Nanobody variants against a thermonuclease family protein

The target, a thermonuclease family protein from Gammaproteobacteria: MPVFSVTSIIDGDTFAVSPEWKWNGETGTRVRPAGYNAPDLHTAKEQKVKDALSKLINGQQVELRAAYKVDRGRLVCDVFVGSRNLAEFFPEY

The starting binder, a nanobody (VHH): EVQLVESGGGLVQPGRSLTLSCAASGFDVSDYLMGWYRQAPGKQRELVAAIFLEVINYADSVKGRFTISRDNAKNSIYLQMNSLRPEDTALYYCAALVGIGTSVKEYWGQGTQVTVSS

In silico complex, binder last:
Amino acid sequence: MPVFSVTSIIDGDTFAVSPEWKWNGETGTRVRPAGYNAPDLHTAKEQKVKDALSKLINGQQVELRAAYKVDRGRLVCDVFVGSRNLAEFFPEY
Amino acid sequence: EVQLVESGGGLVQPGRSLTLSCAASGFDVSDYLMGWYRQAPGKQRELVAAIFLEVINYADSVKGRFTISRDNAKNSIYLQMNSLRPEDTALYYCAALVGIGTSVKEYWGQGTQVTVSS
């Protein structure tokens, strides 16, 4: 299963990885974890989610599993930290 | 050495309340993701509540009834369980995702039993 290093947190539900992911003939660096949504348009709540995401994974390795699609240049997939799906820790907003 | 010690379980009647406590040592509870999980007989362990920084998540089945909290001075987390139901009967575990160096490790307590019955 592919393991990727998180290089930056873009927002509460998008981060960048290295090396590039490859899926269905596409490549990219951005990942959108399936299974939760960051708060839309709520700046303070979005920032809290972004800060928590950054503290959990920025500069760490994550496992990208079960890719579903590419959406606006982002790989939509399950993201694991250890044995836990990242989405487990974040509420639906 | 990382340790998590749960307490506060017991036998209670439906509709009553119970507070679970988890005392942590070997790390600061304010630095890492903490959570409560439960496992009923014959079922998989499931998330009940998680807390990290200012982000809290609850399982749908406990929203509005359970509240997770953190007390940094006592290096502890709590689970306030109100309006308890028989289906809340389970072994409740405290858990932490603690990073040592560049890696994250999962730590689990031994569990505290909650039984909701007439």
């Amino acid at each position: 299963m592919p393991v990727f290093s998180v290089t930056s947190i873009i927002d509460g539900d998008t981060f960048a990885v290295s090396p590039e992911w490859k899926w269905n003939g596409e490549t990219g660096t951005r990942v959108r974890p399936a299974g939760y949504n960051a708060p839309d348009l709520h700046t303070a709540k979005e920032q809290k989610v972004k800060d928590a995401l950054s503290k959990l994974i920025n500069g760490q390795q994550v496992e990208l599993r079960a890719a579903y699609k590419v959406d606006r240049g982002r790989l939509v997939c399950d993201v694991f930290v250890g044995s836990r799906n990242l989405a487990e820790f974040f509420p639906e907003y | 050495e990382v340790q998590l010690v749960e307490s506060g379980g017991g036998l209670v009647q439906p509709g009553r309340s119970l507070t679970l406590s988890c005392a942590a040592s070997g790390f600061d509870v304010s630095d890492y993701l903490m959570g409560w999980y439960r496992q009923a007989p014959g079922k998989q362990r499931e998330l009940v509540a998680a807390i990290f920084l200012e982000v809290i998540n609850y399982a749908d089945s406990v929203k509005g009834r359970f509240t997770i909290s953190r007390d940094n001075a006592k290096n502890s987390i709590y689970l306030q369980m109100n309006s308890l139901r028989p289906e809340d009967t389970a072994l409740y575990y405290c858990a932490a995702l603690v990073g040592i160096g560049t890696s994250v490790k999962e730590y689990w307590g031994q569990g505290t039993q909650v039984t909701v019955s007439s």

The site spans two helical stretches of the target, Lys48 to Leu56 and Ala87 to Phe89, with a strand carrying Gln60 and Gln61 and a loop from Val81 to Arg84. The nanobody initially meets the helices with CDR1, CDR2 and part of its framework, while CDR3 reaches target Phe89 and the loop. Numbering is sequential along each chain and follows no antibody scheme. Every structure and outcome here is computed, so read them as plausible estimates, not measurements.

The first binder mutation, p.Leu33Trp in CDR1, is predicted to be neutral. Leucine lies against target Leu56 and Phe89; tryptophan keeps only Phe89 and adds a hydrogen bond to its backbone. The pose shifts, giving binder Gly101 a backbone bond with target Leu56 but costing binder Tyr37 its bond to target Glu88. Gains and losses seem to cancel, and the starting design remains the incumbent.

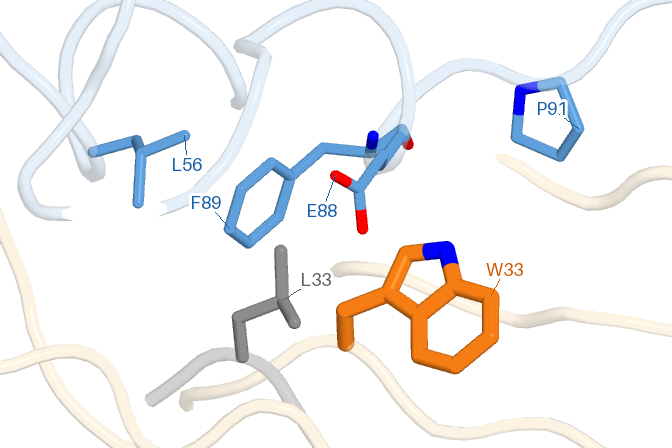
The p.Leu33Trp mutation, with the old side chain in gray, the new one in orange, and target Leu56, Glu88, Phe89 and Pro91 in blue. Throughout, dashed lines are the polar contacts of just the one model drawn; the text counts only contacts that most of the models share.

With p.Ser103Ile in CDR3, the modelled interface improves. Serine only grazes target Gln60, whereas isoleucine hydrogen-bonds to it through its own backbone, so the branched side chain may help by favoring a suitable loop conformation. The binder loses the Glu106 salt bridge and the Trp108 contact with target Arg84, though Glu106 now rests against that arginine. This variant becomes the incumbent.

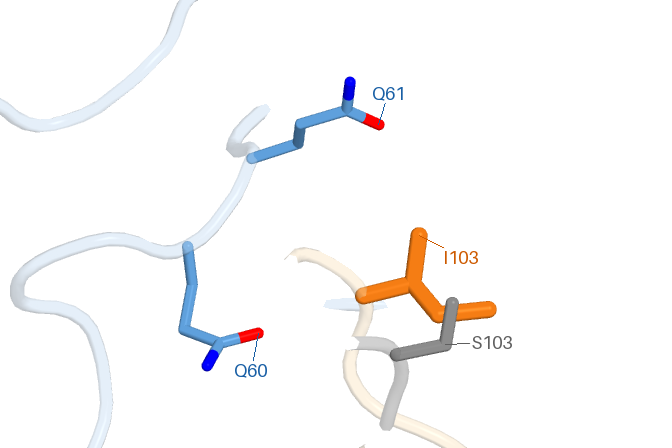
Binder p.Ser103Ile beside target Gln60 and Gln61.

The CDR1 variant p.Asp31Trp ranks about level with the incumbent and is not kept. Aspartate hardly reaches target Lys55, while tryptophan leans on it. The added packing perhaps only repays the loss of a negative charge near the lysine.

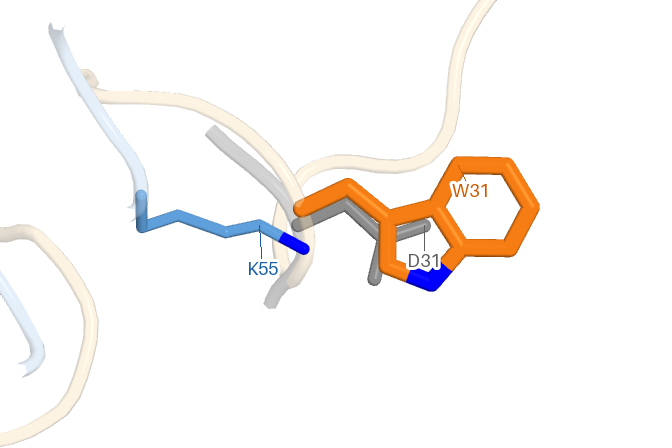
Binder p.Asp31Trp with target Lys55.

Also in CDR1, p.Leu33Ile is predicted to bind worse. Both isomers contact target Leu56 and Phe89, and the one visible loss is elsewhere, between binder Leu53 and target Asp51. Branching closer to the backbone may fit less comfortably, but the contacts say little about why.

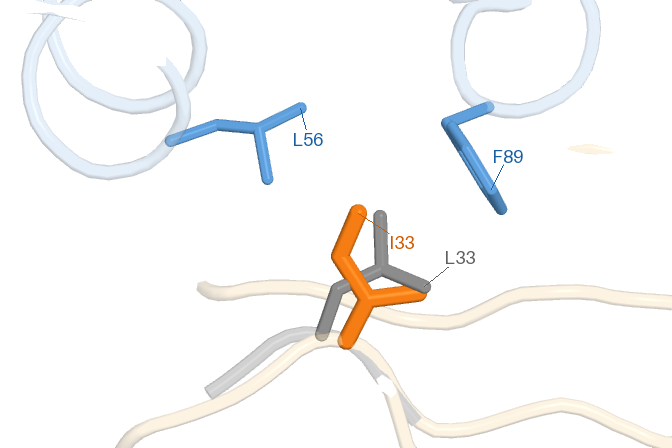
Target Leu56 and Phe89 around binder p.Leu33Ile.

The modelled interaction gets weaker with p.Ile103Pro. The backbone hydrogen bond to target Gln60 disappears, and proline merely brushes Gln61. Binder Thr102 also loses its backbone pairing with target Gln61, and binder Leu53 its contact with target Asp51. Proline has no amide hydrogen and restricts the chain, which probably spoils the way CDR3 lies along the strand.

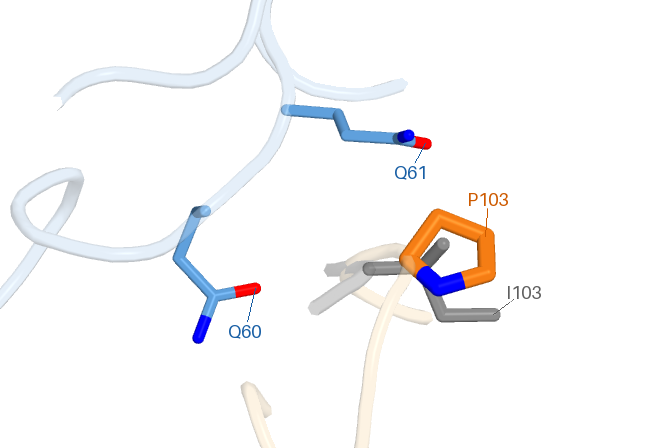
Binder p.Ile103Pro near target Gln60 and Gln61.

A charge reversal in CDR3, p.Glu106Lys, is predicted to be strongly deleterious. Glutamate hydrogen-bonds to both the backbone and side chain of target Ser83 and sits against Arg84. The variant cannot be placed reliably on the target, so its contacts are unknown. Presumably lysine fails to replace those hydrogen-bond acceptors and is repelled by the arginine.

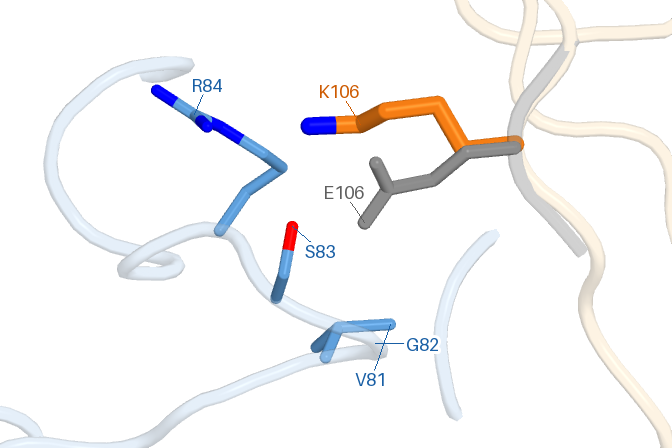
The p.Glu106Lys variant laid onto the incumbent's pose, with target Val81, Gly82, Ser83 and Arg84.

In CDR2, p.Glu54His leaves the ranking essentially unchanged, so glutamate stays. Its salt bridge and packing with target Lys48 give way to a glancing contact. Binder Val55 also leaves target Val49, while binder Glu106 picks up target Gly82. This salt bridge appears to be worth little, as is common when water competes for the charges.

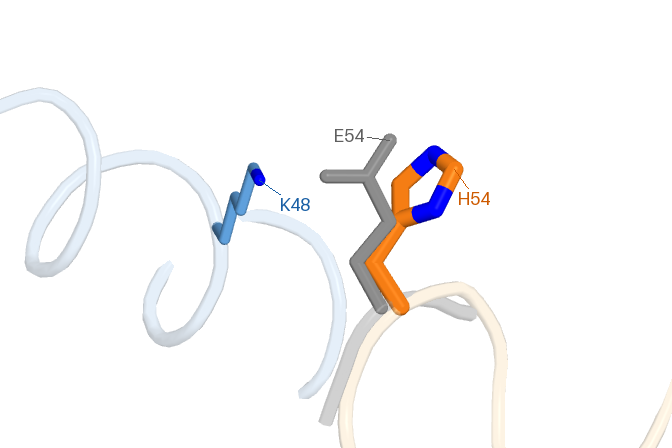
Binder p.Glu54His and target Lys48.

The CDR2 variant p.Ala50Leu ranks worse. Alanine touches target Phe89, and leucine reaches Glu88 as well. However, binder Val55 loses target Val49, and binder Thr102 and Ile103 lose their backbone bonds to the target strand. The extra bulk likely keeps the rest of the binder from seating.

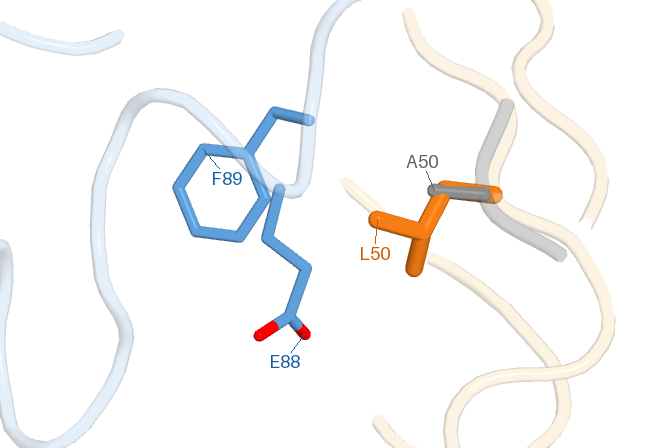
Binder p.Ala50Leu next to target Glu88 and Phe89.

With p.Leu33Asn, the modelled interface deteriorates. Asparagine retains target Phe89 but not Leu56, and binder Glu106 slips off target Arg84. A polar amide is probably a poor partner for this hydrophobic patch. Tryptophan also gives up Leu56, but has a large ring and new hydrogen bonds that may compensate.

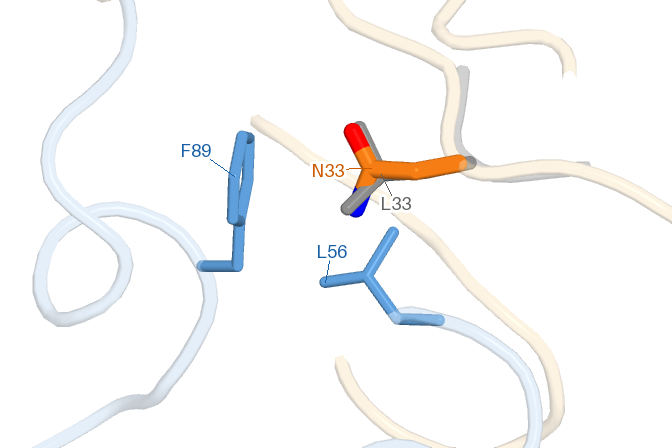
Binder p.Leu33Asn with target Leu56 and Phe89.

The CDR3 mutation p.Gly99Asn is predicted to be beneficial. Glycine scarcely meets target Gln60; asparagine packs against it and hydrogen-bonds to the backbone of target Lys55 and Leu56. Backbone groups near a helix end often lack partners, and the amide plausibly supplies one. Asn99 joins Ile103 in the incumbent.

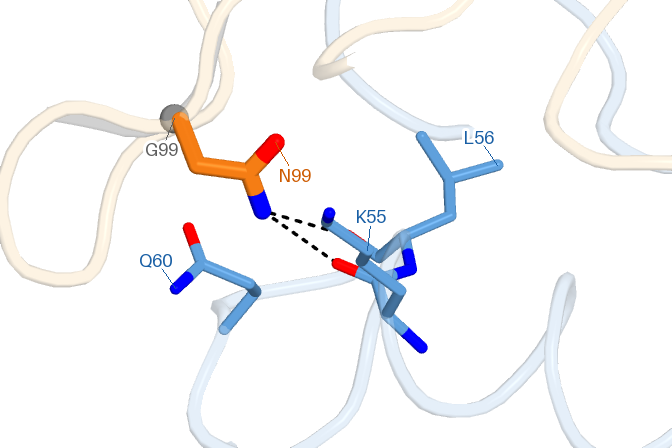
Target Lys55, Leu56 and Gln60 around binder p.Gly99Asn.

Predicted binding is much the same with p.Asp28Thr in CDR1. Neither residue makes a lasting contact with the target, which fits the indifference, and the incumbent stands.

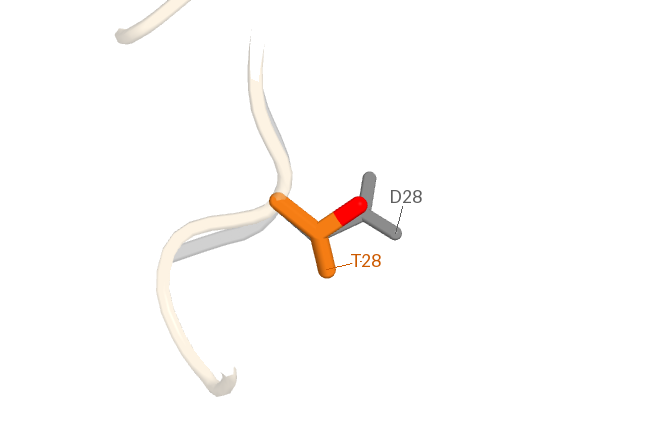
Binder p.Asp28Thr, with no target residue close enough to draw.

The p.Asn99Val variant ranks far worse. Valine contacts target Gln60 and Val81, but its side chain cannot make asparagine's bonds to the Lys55 and Leu56 backbone. Binder Thr102 and Ile103 lose their backbone bonds to the strand, leaving Thr102 simply resting on target Gln61, and binder Val104 trades target Gln60 for Gly82. Since the strand bonds survive with glycine here, valine's branched shape probably disturbs the loop.

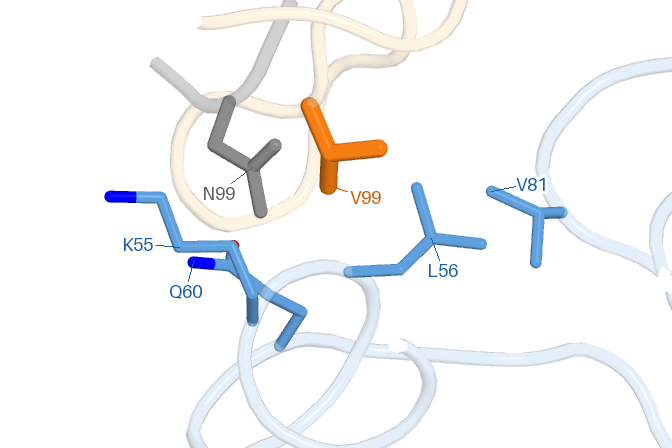
Binder p.Asn99Val among target Lys55, Leu56, Gln60 and Val81.

In CDR2, p.Asn57Phe makes the modelled interaction much weaker. Asparagine hydrogen-bonds to the backbone of target Glu88 and nestles against Phe89, Phe90 and Pro91; phenylalanine only skims these residues. Binder Leu33 and Ala50 lose target Leu56 and Phe89 respectively, although binder Leu97 and Leu47 pick them up. The ring seems too large for this niche.

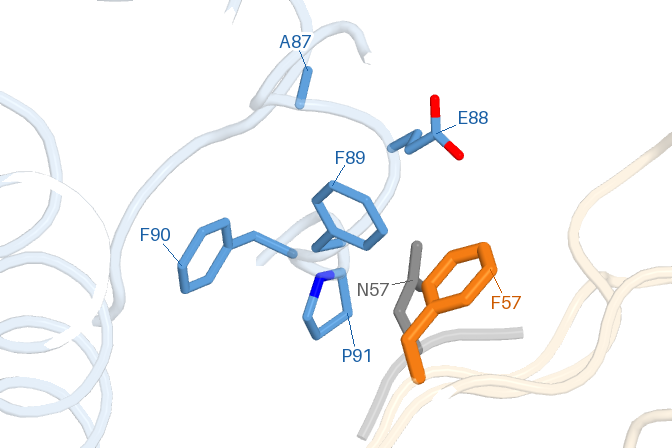
Binder p.Asn57Phe beside target Ala87 through Pro91.

The CDR2 variant p.Phe52Ile is predicted to bind better. Isoleucine covers the same target residues as phenylalanine: Ala52, Lys55 and Leu56. Elsewhere, binder Val55 gains target Pro91 and binder Leu97 gains target Leu56, while binder Asn99 gives up its bond to the Leu56 backbone. The smaller side chain may let the surrounding surfaces settle closer. Ile52 is carried forward.

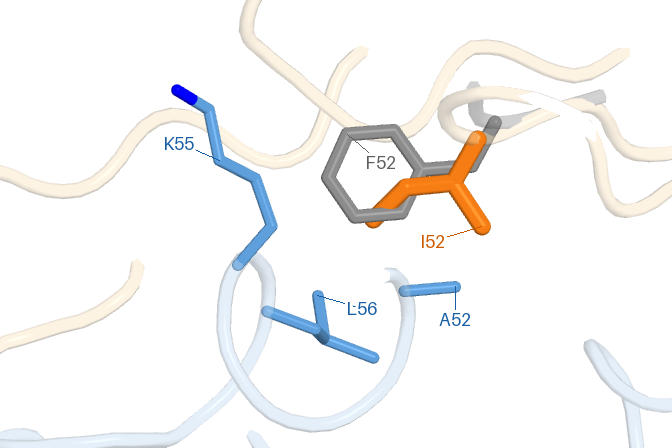
Binder p.Phe52Ile with target Ala52, Lys55 and Leu56.

The mutation p.Asn57Thr is predicted to be neutral and is not retained. Threonine keeps target Phe89 and Pro91 but drops Phe90 and the bond to Glu88, and binder Ala50 loses target Phe89. Set beside the phenylalanine result, this suggests that compactness matters more here than the hydrogen bond.

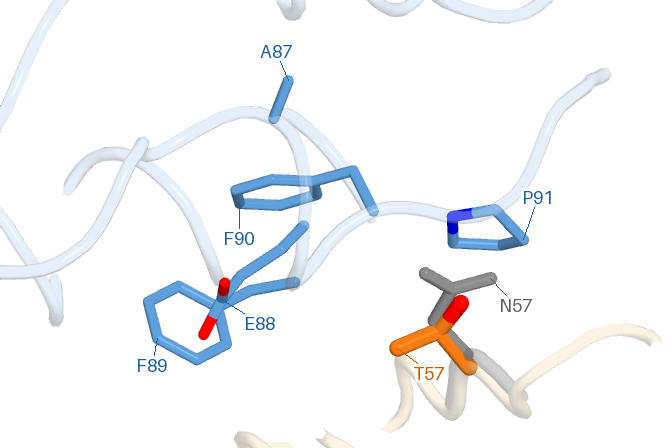
Target Ala87 through Pro91 alongside binder p.Asn57Thr.

With p.Val104Ile in CDR3, the modelled interface is neither better nor worse. Both side chains lie against target Gln60 and Val81, so the extra carbon apparently finds room but no new partner. Valine stays.

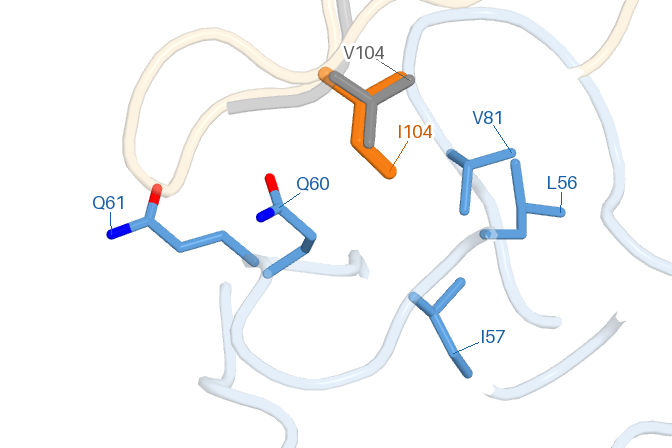
Binder p.Val104Ile near target Leu56, Ile57, Gln60, Gln61 and Val81.

Elsewhere in CDR3, p.Leu97Gln is predicted to be deleterious. Leucine spans target Leu56 and Phe89; glutamine keeps Phe89 and hydrogen-bonds to the backbone of target Val81. Binder Leu33 and Ile52 also lose target Leu56, and binder Trp108 replaces Glu106 against target Arg84. The new bond seemingly cannot pay for loosening the hydrophobic cluster.

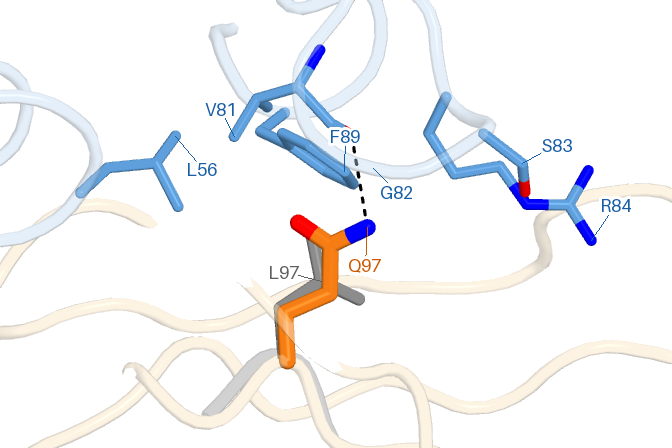
Binder p.Leu97Gln with target Leu56, Val81 through Arg84, and Phe89.

The best design overall combines p.Phe52Ile, p.Gly99Asn and p.Ser103Ile. It ranks far better than the start, and its interface is predicted with confidence.

Its sequence: EVQLVESGGGLVQPGRSLTLSCAASGFDVSDYLMGWYRQAPGKQRELVAAIILEVINYADSVKGRFTISRDNAKNSIYLQMNSLRPEDTALYYCAALVNIGTIVKEYWGQGTQVTVSS

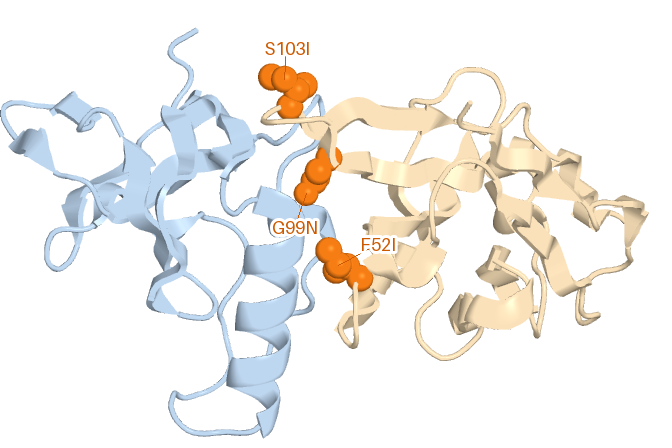
The final complex, with the target in pale blue, the binder in pale orange, and the side chains that differ from the start as orange spheres.

The predictions favor a binder that covers target Leu56 and Phe89 with well-fitted hydrophobic side chains: leucine at binder positions 33 and 97, isoleucine at 52, and a small alanine at 50. Around that core they favor Asn99 for the target's helix backbone, a compact residue such as asparagine or threonine at 57, and Glu106 facing target Ser83 and Arg84. They also favor a CDR3 backbone able to bond with target Gln60 and Gln61, with isoleucine the best residue tried at 103. Binder positions 28, 31, 54 and 104 each tolerate the one substitution tried, without predicted gain.

The changes to avoid, on these predictions, are polar amides at 33 or 97, isoleucine at 33, added bulk at 50 or 57, valine at 99, proline at 103 and a positive charge at 106. A new local contact is of little use when it unseats the hydrophobic cluster or pulls CDR3 off the target strand.